The target is a sulfurtransferase from Thermodesulfobacteriota, or possibly one domain of it, and the binder was a helical miniprotein of 63 residues.

Target sequence: MISHYLELNGKRYLLSDNYQLLDLTSWDFQIRDYIARQLNLKLSDDHVKVIELIRRSYEQREKHPFVRVVTADMAREMGPEKGTMRYFYGLFPKGIHQAFQLAGLPMQGFCF

Starting binder: NMTAEEVVREVAIEEDRARKLALVRRYLERIRGDRAARRRFLRALFEFGEDPGLFEEVKRLAQ

Folding the sequences together gives this model.
């Protein structure tokens, strides 16, 4: 795996060559927004809310949440009209792994 | 045409396992030979987080 340091406003971040944060304790809004730019994703307030939901879920359970869990949390915190798979994939068209990367969660293996 | 995510939603709504598998078989036949569509579907189904036994059966069907 190829990695590099990035410096933003005096803070250093260790990233993979595909912009995965490698030191998860360094996560903050600066690296979140940098990664979003690399992914060509404009973050709305709702994107940020969902990223925060995902981070809380991971911290509580030490597991990457499934989409059904995230949409249930979205319904509770953002209203039932936004707690849908349609709305979730509208925010993250490439799927939940994109949201995990923005949330600074560890990479998941995916074998098929 | 339904997207992979829309099919996952339809499978999630269906309560009967045999009917879930029938929906899956029909979609897999429609995307036969399209490896990118198959990968997208399997990823979406896994990420949704339904029954693990269903997911393993769908993986077998998708071979």
């Amino acid at each position: 795996m190829i990695s590099h340091y990035l410096e933003l406003n005096g803070k250093r971040y260790l990233l993979s060559d595909n912009y995965q944060l490698l030191d998860l304790t360094s996560w903050d809004f600066q690296i979140r927004d940098y990664i979003a730019r690399q992914l060509n994703l404009k973050l709305s307030d709702d994107h940020v809310k969902v990223i925060e939901l995902i981070r809380r879920s991971y911290e509580q359970r030490e597991k990457h949440p499934f989409v059904r869990v995230v949409t249930a949390d979205m319904a509770r915190e953002m209203g039932p009209e936004k707690g849908t798979m349609r709305y979730f994939y509208g925010l993250f068209p490439k799927g939940i792994h994109q949201a995990f990367q923005l949330a600074g969660l560890p990479m998941q293996g995916f074998c098929f | 045409n339904m997207t992979a995510e829309e099919v996952v939603r339809e499978v999630a709504i269906e309560e009967d396992r045999a009917r879930k598998l029938a929906l899956v078989r029909r979609y897999l036949e429609r995307i036969r030979g399209d490896r990118a569509a198959r990968r997208r579907f399997l990823r979406a189904l896994f990420e949704f987080g339904e029954d693990p036994g269903l997911f393993e059966e769908v993986k077998r069907l998708a071979q």

The site combined the target's helical residues V67, R68, M85, R86, Y89, I96 and H97 with loop residues including F66, F110 and F112. Binder helix 1 lay against the target's M85 and Y89, while helices 3 and 4 covered F110 and F112. Binder residues 47 to 49, where helix 3 runs into a loop, formed backbone hydrogen bonds with the target's V67 and R68.

All structures and changes in binding described here came from computational prediction, not from experiment. Each variant carried swaps in the binder and was compared with the baseline, the best design up to that point.

## Variant 1: positions 9, 47, 50 and 55

R9I, E47Y, E50Q and F55W together gave a predicted loss. Binder E47 had hydrogen bonded to the target's V67 backbone and to H97, while R9 lay against M85 and F55 against F112. E50 had only grazed R68. Tyrosine at 47 replaced a carboxylate with a bulky ring, a possible cause, but the variant could not be placed reliably on the target and no single swap could be blamed.

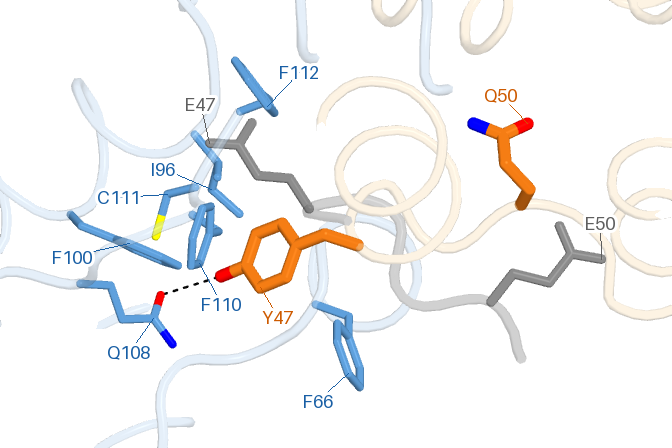
E47Y and E50Q near target F66, I96 and F110, with old side chains in gray, new ones in orange and target residues in blue. In every panel, a dashed line is a polar contact in that particular model; the text follows the consensus of the predictions, so the two can differ.

## Variant 2: positions 9, 43, 49 and 59

The combination of R9L, R43G, G49Y and K59V was a poorer predicted binder, with no dependable bound structure. Binder R43 had hydrogen bonded to the target's H97 and rested on F110, and glycine could replace neither side-chain contact. Tyrosine at 49 also put a large ring where the loop bonded to target R68. The swaps at 9 and 59 further altered residues facing M85 and F112.

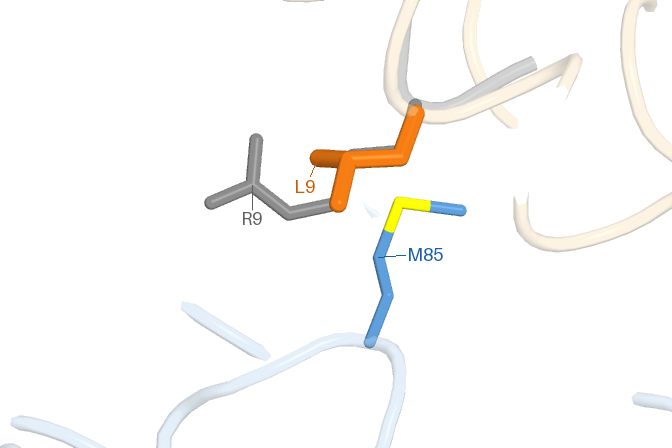
R9L beside target M85, with the variant laid onto the earlier design's pose.

## Variant 3: positions 43, 46, 47 and 55

A predicted loss followed R43Q, F46L, E47A and F55I. Binder F46 and F55 had set their rings against the target's F110 and F112, and R43 and E47 had both hydrogen bonded to H97. The new side chains were all smaller, so they may have covered this surface less well, although the binding position was too uncertain to tell.

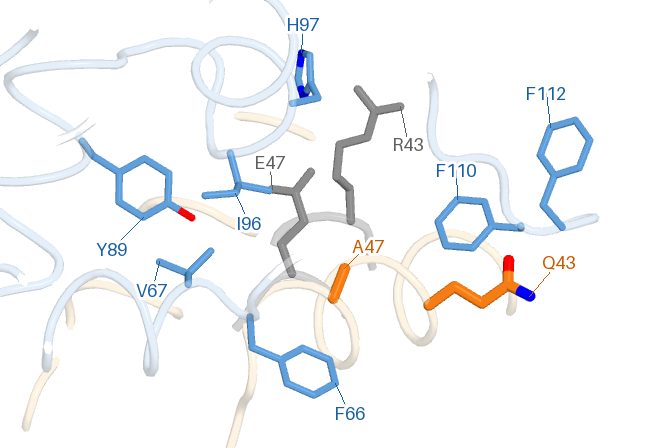
E47A and R43Q near target V67, I96, H97 and F110.

## Variant 4: positions 5, 39, 46 and 47

E5D, R39Y, F46G and E47I produced a large predicted loss. Binder E5 had touched the target's Y89, and R39 and F46 had packed against F110. Glycine at 46 removed a ring and tends to destabilize helices, while isoleucine at 47 offered H97 no polar side chain. Either might explain why no convincing complex emerged, and the starting design remained the baseline.

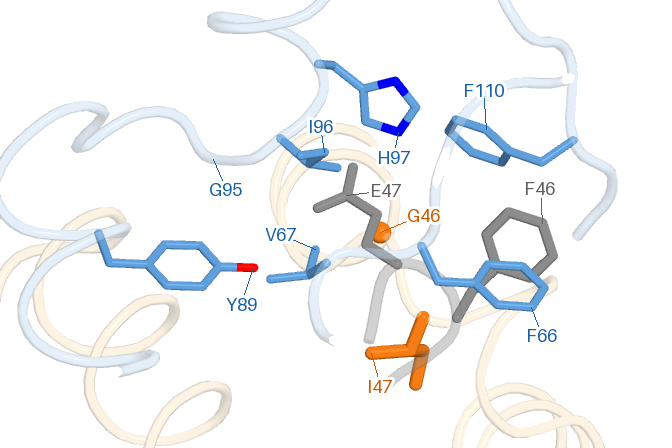
E47I and F46G near target F66, I96, H97 and F110.

## Variant 5: positions 5, 43, 47 and 48

With E5W, R43H, E47D and F48I, the design was a far better predicted binder. Binder D47 and I48 kept the backbone hydrogen bonds to the target's V67 and R68, along with packing on I96 and M85. H43 sat against F110 and F112. The hydrogen bonds from positions 43 and 47 to H97 disappeared, so they were evidently dispensable here.

In helix 1, W5 lay against target K94, whose long aliphatic stem suits an indole ring. Binder V8, R9 and A12 gained contact with Y89 as R9 left M85. Trading phenylalanine for the smaller isoleucine may have let this helix settle differently, but the gain belonged to the group. All four swaps were carried forward as the new baseline.

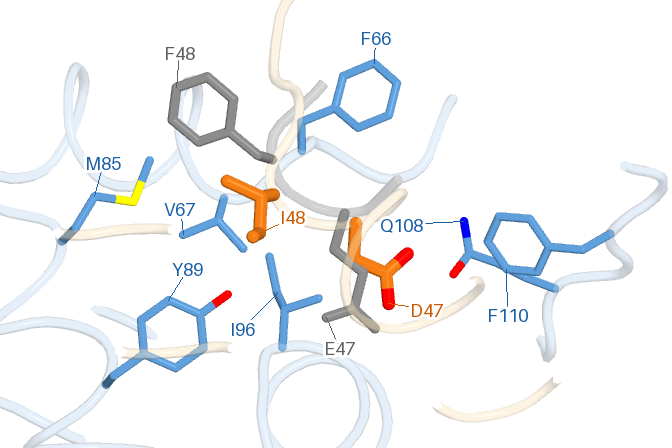
E47D and F48I near target V67, M85, Y89 and I96.

## Variant 6: position 49

G49Q alone caused a large predicted loss. Binder G49 had made a backbone hydrogen bond to the target's R68, which Q49 merely brushed. The binder shifted, with I13 moving from target M85 toward Y89 and R86, V8 leaving Y89 and L42 leaving F112. Glycine can adopt backbone angles that strain other residues, and the loop probably needed that freedom or the absence of a side chain.

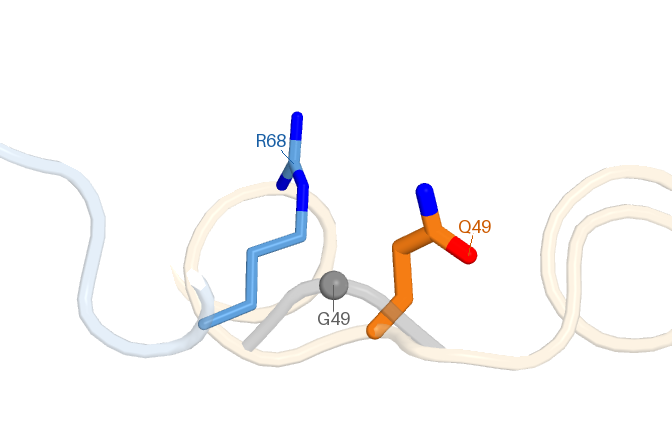
G49Q beside target R68, with the old binder laid onto the new pose.

## Variant 7: positions 12, 39, 46 and 47

The set A12V, R39K, F46R and D47L was a much poorer predicted binder and had no trustworthy placement. Binder A12 had fitted against the target's M85 and Y89, F46 against F66 and F110, and D47 against I96. R39 had scarcely reached F112. Putting a charge between the target's aromatic rings was one likely cost, and added bulk at 12 or the missing acid at 47 may have contributed.

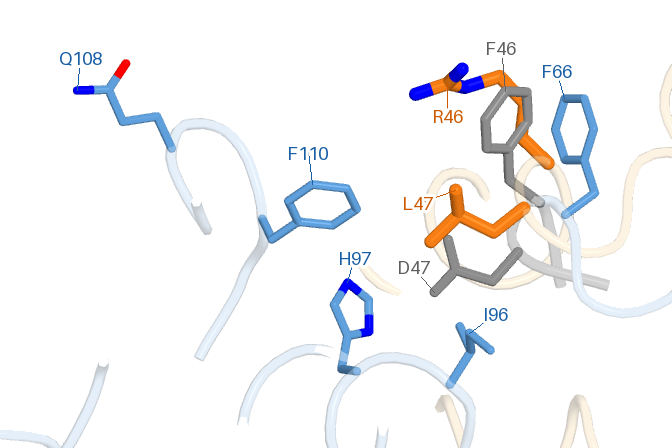
D47L and F46R near target F66, I96, H97 and F110.

## Variant 8: positions 9, 43, 46 and 48

R9Y, H43M, F46Y and I48M brought a large predicted loss. Binder M43 and Y46 preserved the packing around the target's F110, and Y9 removed a positive charge close to target R86. However, M48 lacked the backbone hydrogen bond to R68, though it still touched M85. Binder V8 and A12 lost Y89, and I13 lost M85. Relieving a charge repulsion apparently did not make up for disturbing the backbone pairing and the seating of helix 1.

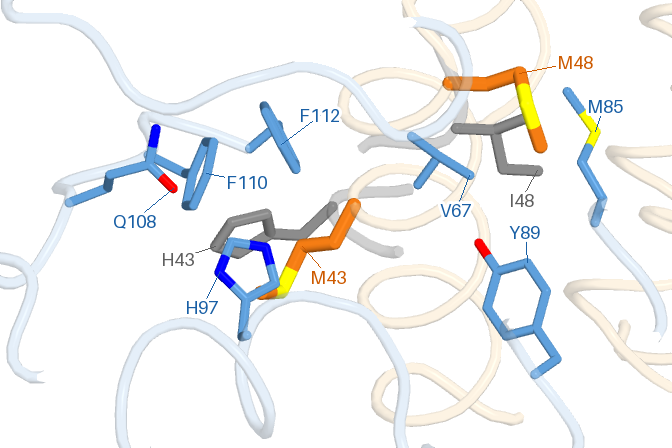
I48M and H43M near target V67, M85, H97, F110 and F112.

## Variant 9: positions 9, 12, 46 and 59

Combining R9Y, A12P, F46R and K59R led to a large predicted loss, and the complex could not be modelled with confidence. Proline at 12 probably distorted binder helix 1 where it met the target's M85 and Y89. Arginine again replaced the ring that had faced F66 and F110. The effects of the swaps at 9 and 59, opposite Y89 and F112, could not be separated from these.

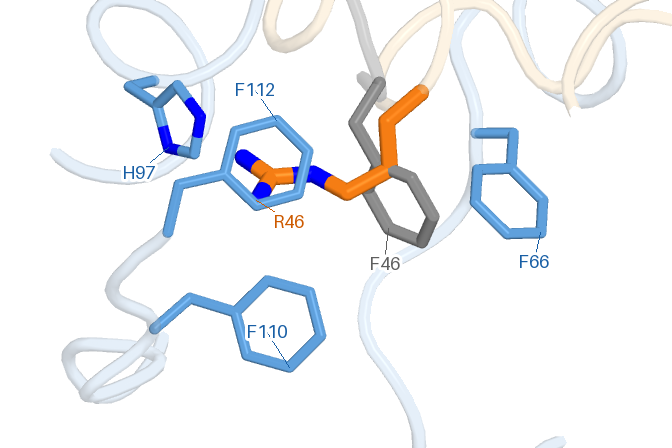
F46R near target F66, H97, F110 and F112.

## Variant 10: position 43

H43R left predicted binding essentially unchanged. Like histidine, the restored arginine packed against the target's F110 and F112, and it added hydrogen bonds to Q108 and the G109 backbone. Binder F46 gained contact with F112 while K59 lost it. The extra hydrogen bonds brought no net benefit, perhaps because they only replaced bonds to water. The baseline kept H43.

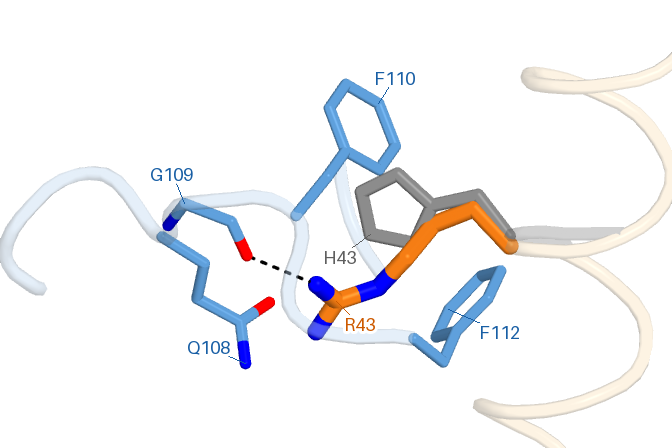
H43R beside target Q108, G109, F110 and F112.

## Variant 11: positions 5, 43, 53 and 55

W5E, H43R, G53E and F55L made a poorer predicted binder. Binder E5 only skimmed the target's P93 and K94, where tryptophan had packed on K94, and L55 no longer held F112. R43 hydrogen bonded to H97 and Q108, while position 53 stayed clear of the target. Binder G49 lost its bond to target R68, and binder K20 came near that like charge. Since H43R alone had been neutral, the missing rings at 5 and 55 were the more plausible causes.

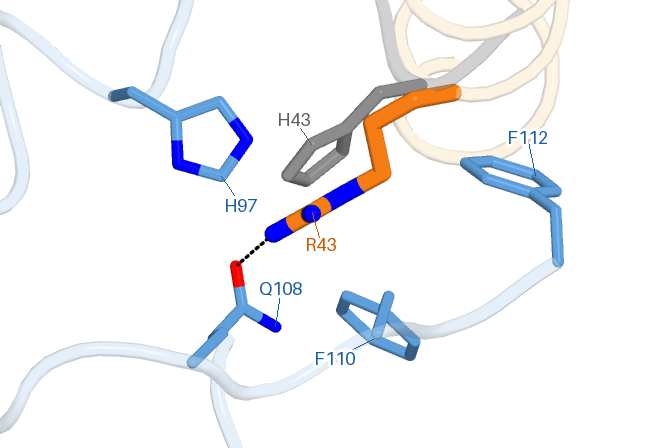
H43R beside target H97, Q108, F110 and F112.

## Variant 12: position 48

The single swap I48H gave a predicted loss. Binder H48 retained the backbone hydrogen bond to the target's R68, but its side chain lay against R68 instead of M85. The binder shifted, W5 moved from K94 to M85, R86 and Y89, and V8 and R9 lost Y89. A polar ring seemed a worse partner than isoleucine for the hydrophobic methionine.

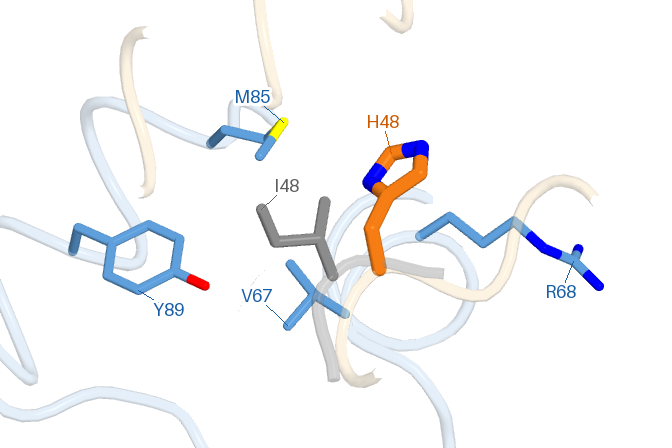
I48H near target V67, R68, M85 and Y89.

## Variant 13: position 13

I13N resulted in a large predicted loss, leaving no well-defined binding arrangement. Binder I13 had packed against the target's M85 and R86. Asparagine is more polar and less suited to helices, so the swap probably removed a hydrophobic support for helix 1.

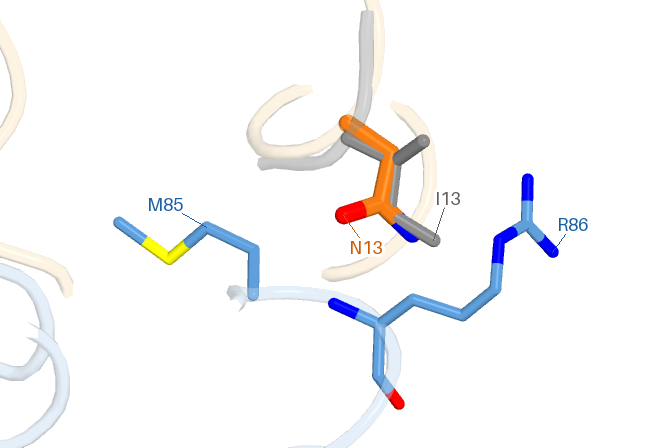
I13N beside target M85 and R86, with the variant laid onto the earlier design's pose.

## Variant 14: position 12

A12L was a far poorer predicted binder, and its position on the target was unresolved. The methyl group of binder A12 had nestled against the target's M85 and Y89. Leucine is hydrophobic and favors helices, so size was the likely difficulty, consistent with the earlier loss in the variant containing A12V.

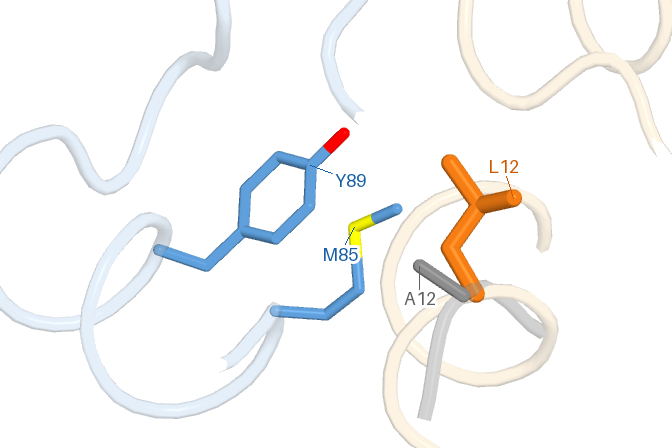
A12L beside target M85 and Y89.

## Variant 15: position 4

A4F yielded a large predicted gain. Neither alanine nor phenylalanine at this helix 1 position made steady contact with the target. Neighboring binder W5 gained packing on target P93, and F46 gained F112. The new ring may have steadied the binder or the orientation of W5, but the contacts did not settle the cause. A4F was carried into the baseline.

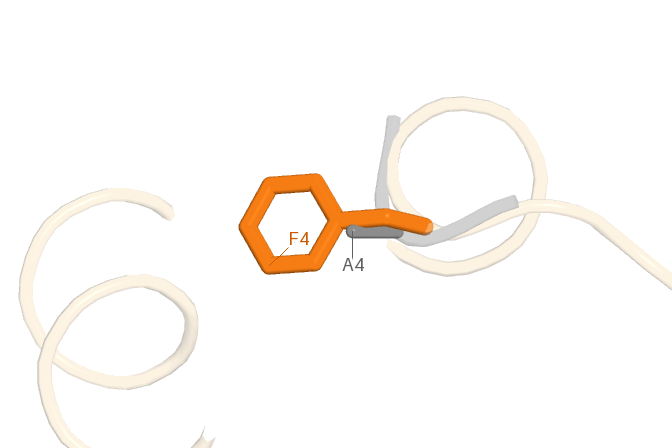
A4F, with no target residue close enough to be drawn.

## Variant 16: positions 5, 46, 48 and 49

W5P, F46W, I48Y and G49V together gave a large predicted loss, with no credible docked structure. Proline removed the binder ring that had covered the target's P93, K94 and G95. Larger residues at 46 and 48 may have crowded F110 and M85, and valine displaced the loop glycine that bonded to R68. The baseline was retained.

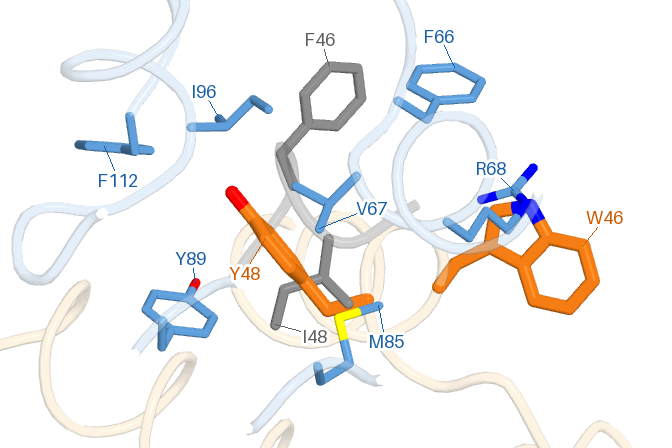
I48Y and F46W near target F66, V67, R68, M85 and F112.

## The resulting design

The best design was variant 15, which carried A4F, E5W, R43H, E47D and F48I. It was a far better predicted binder than the start, and its interface was modelled with confidence.

Final binder: NMTFWEVVREVAIEEDRARKLALVRRYLERIRGDRAARRRFLHALFDIGEDPGLFEEVKRLAQ

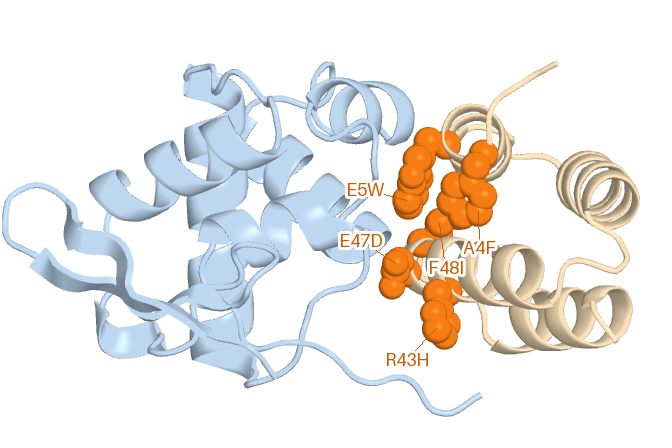
The whole final complex, with the target in pale blue, the binder in pale orange and side chains that differ from the start as orange spheres.

## What the target favored

The predictions favored backbone pairing between binder residues 47 to 49 and the target's V67 and R68, with hydrophobic packing on either side. This segment did best with aspartate at 47, which hydrogen bonded to H97 in the final model, isoleucine at 48 against M85, and glycine at 49.

On helix 1, they favored tryptophan at 5 over the target's P93 to G95 loop, a small alanine at 12 against M85 and Y89, and a hydrophobic isoleucine at 13. Phenylalanine at 4 helped without steady contact of its own. Opposite the target's F66, F110 and F112, the best design kept binder F46 and F55, supported by L42 and K59, while position 43 accepted histidine or arginine.

The clearest things to avoid were bulk at 12, polar residues at 13 or 48, and replacing G49. Replacing F46, F55 or the acid at 47 also accompanied predicted losses, though always alongside other swaps.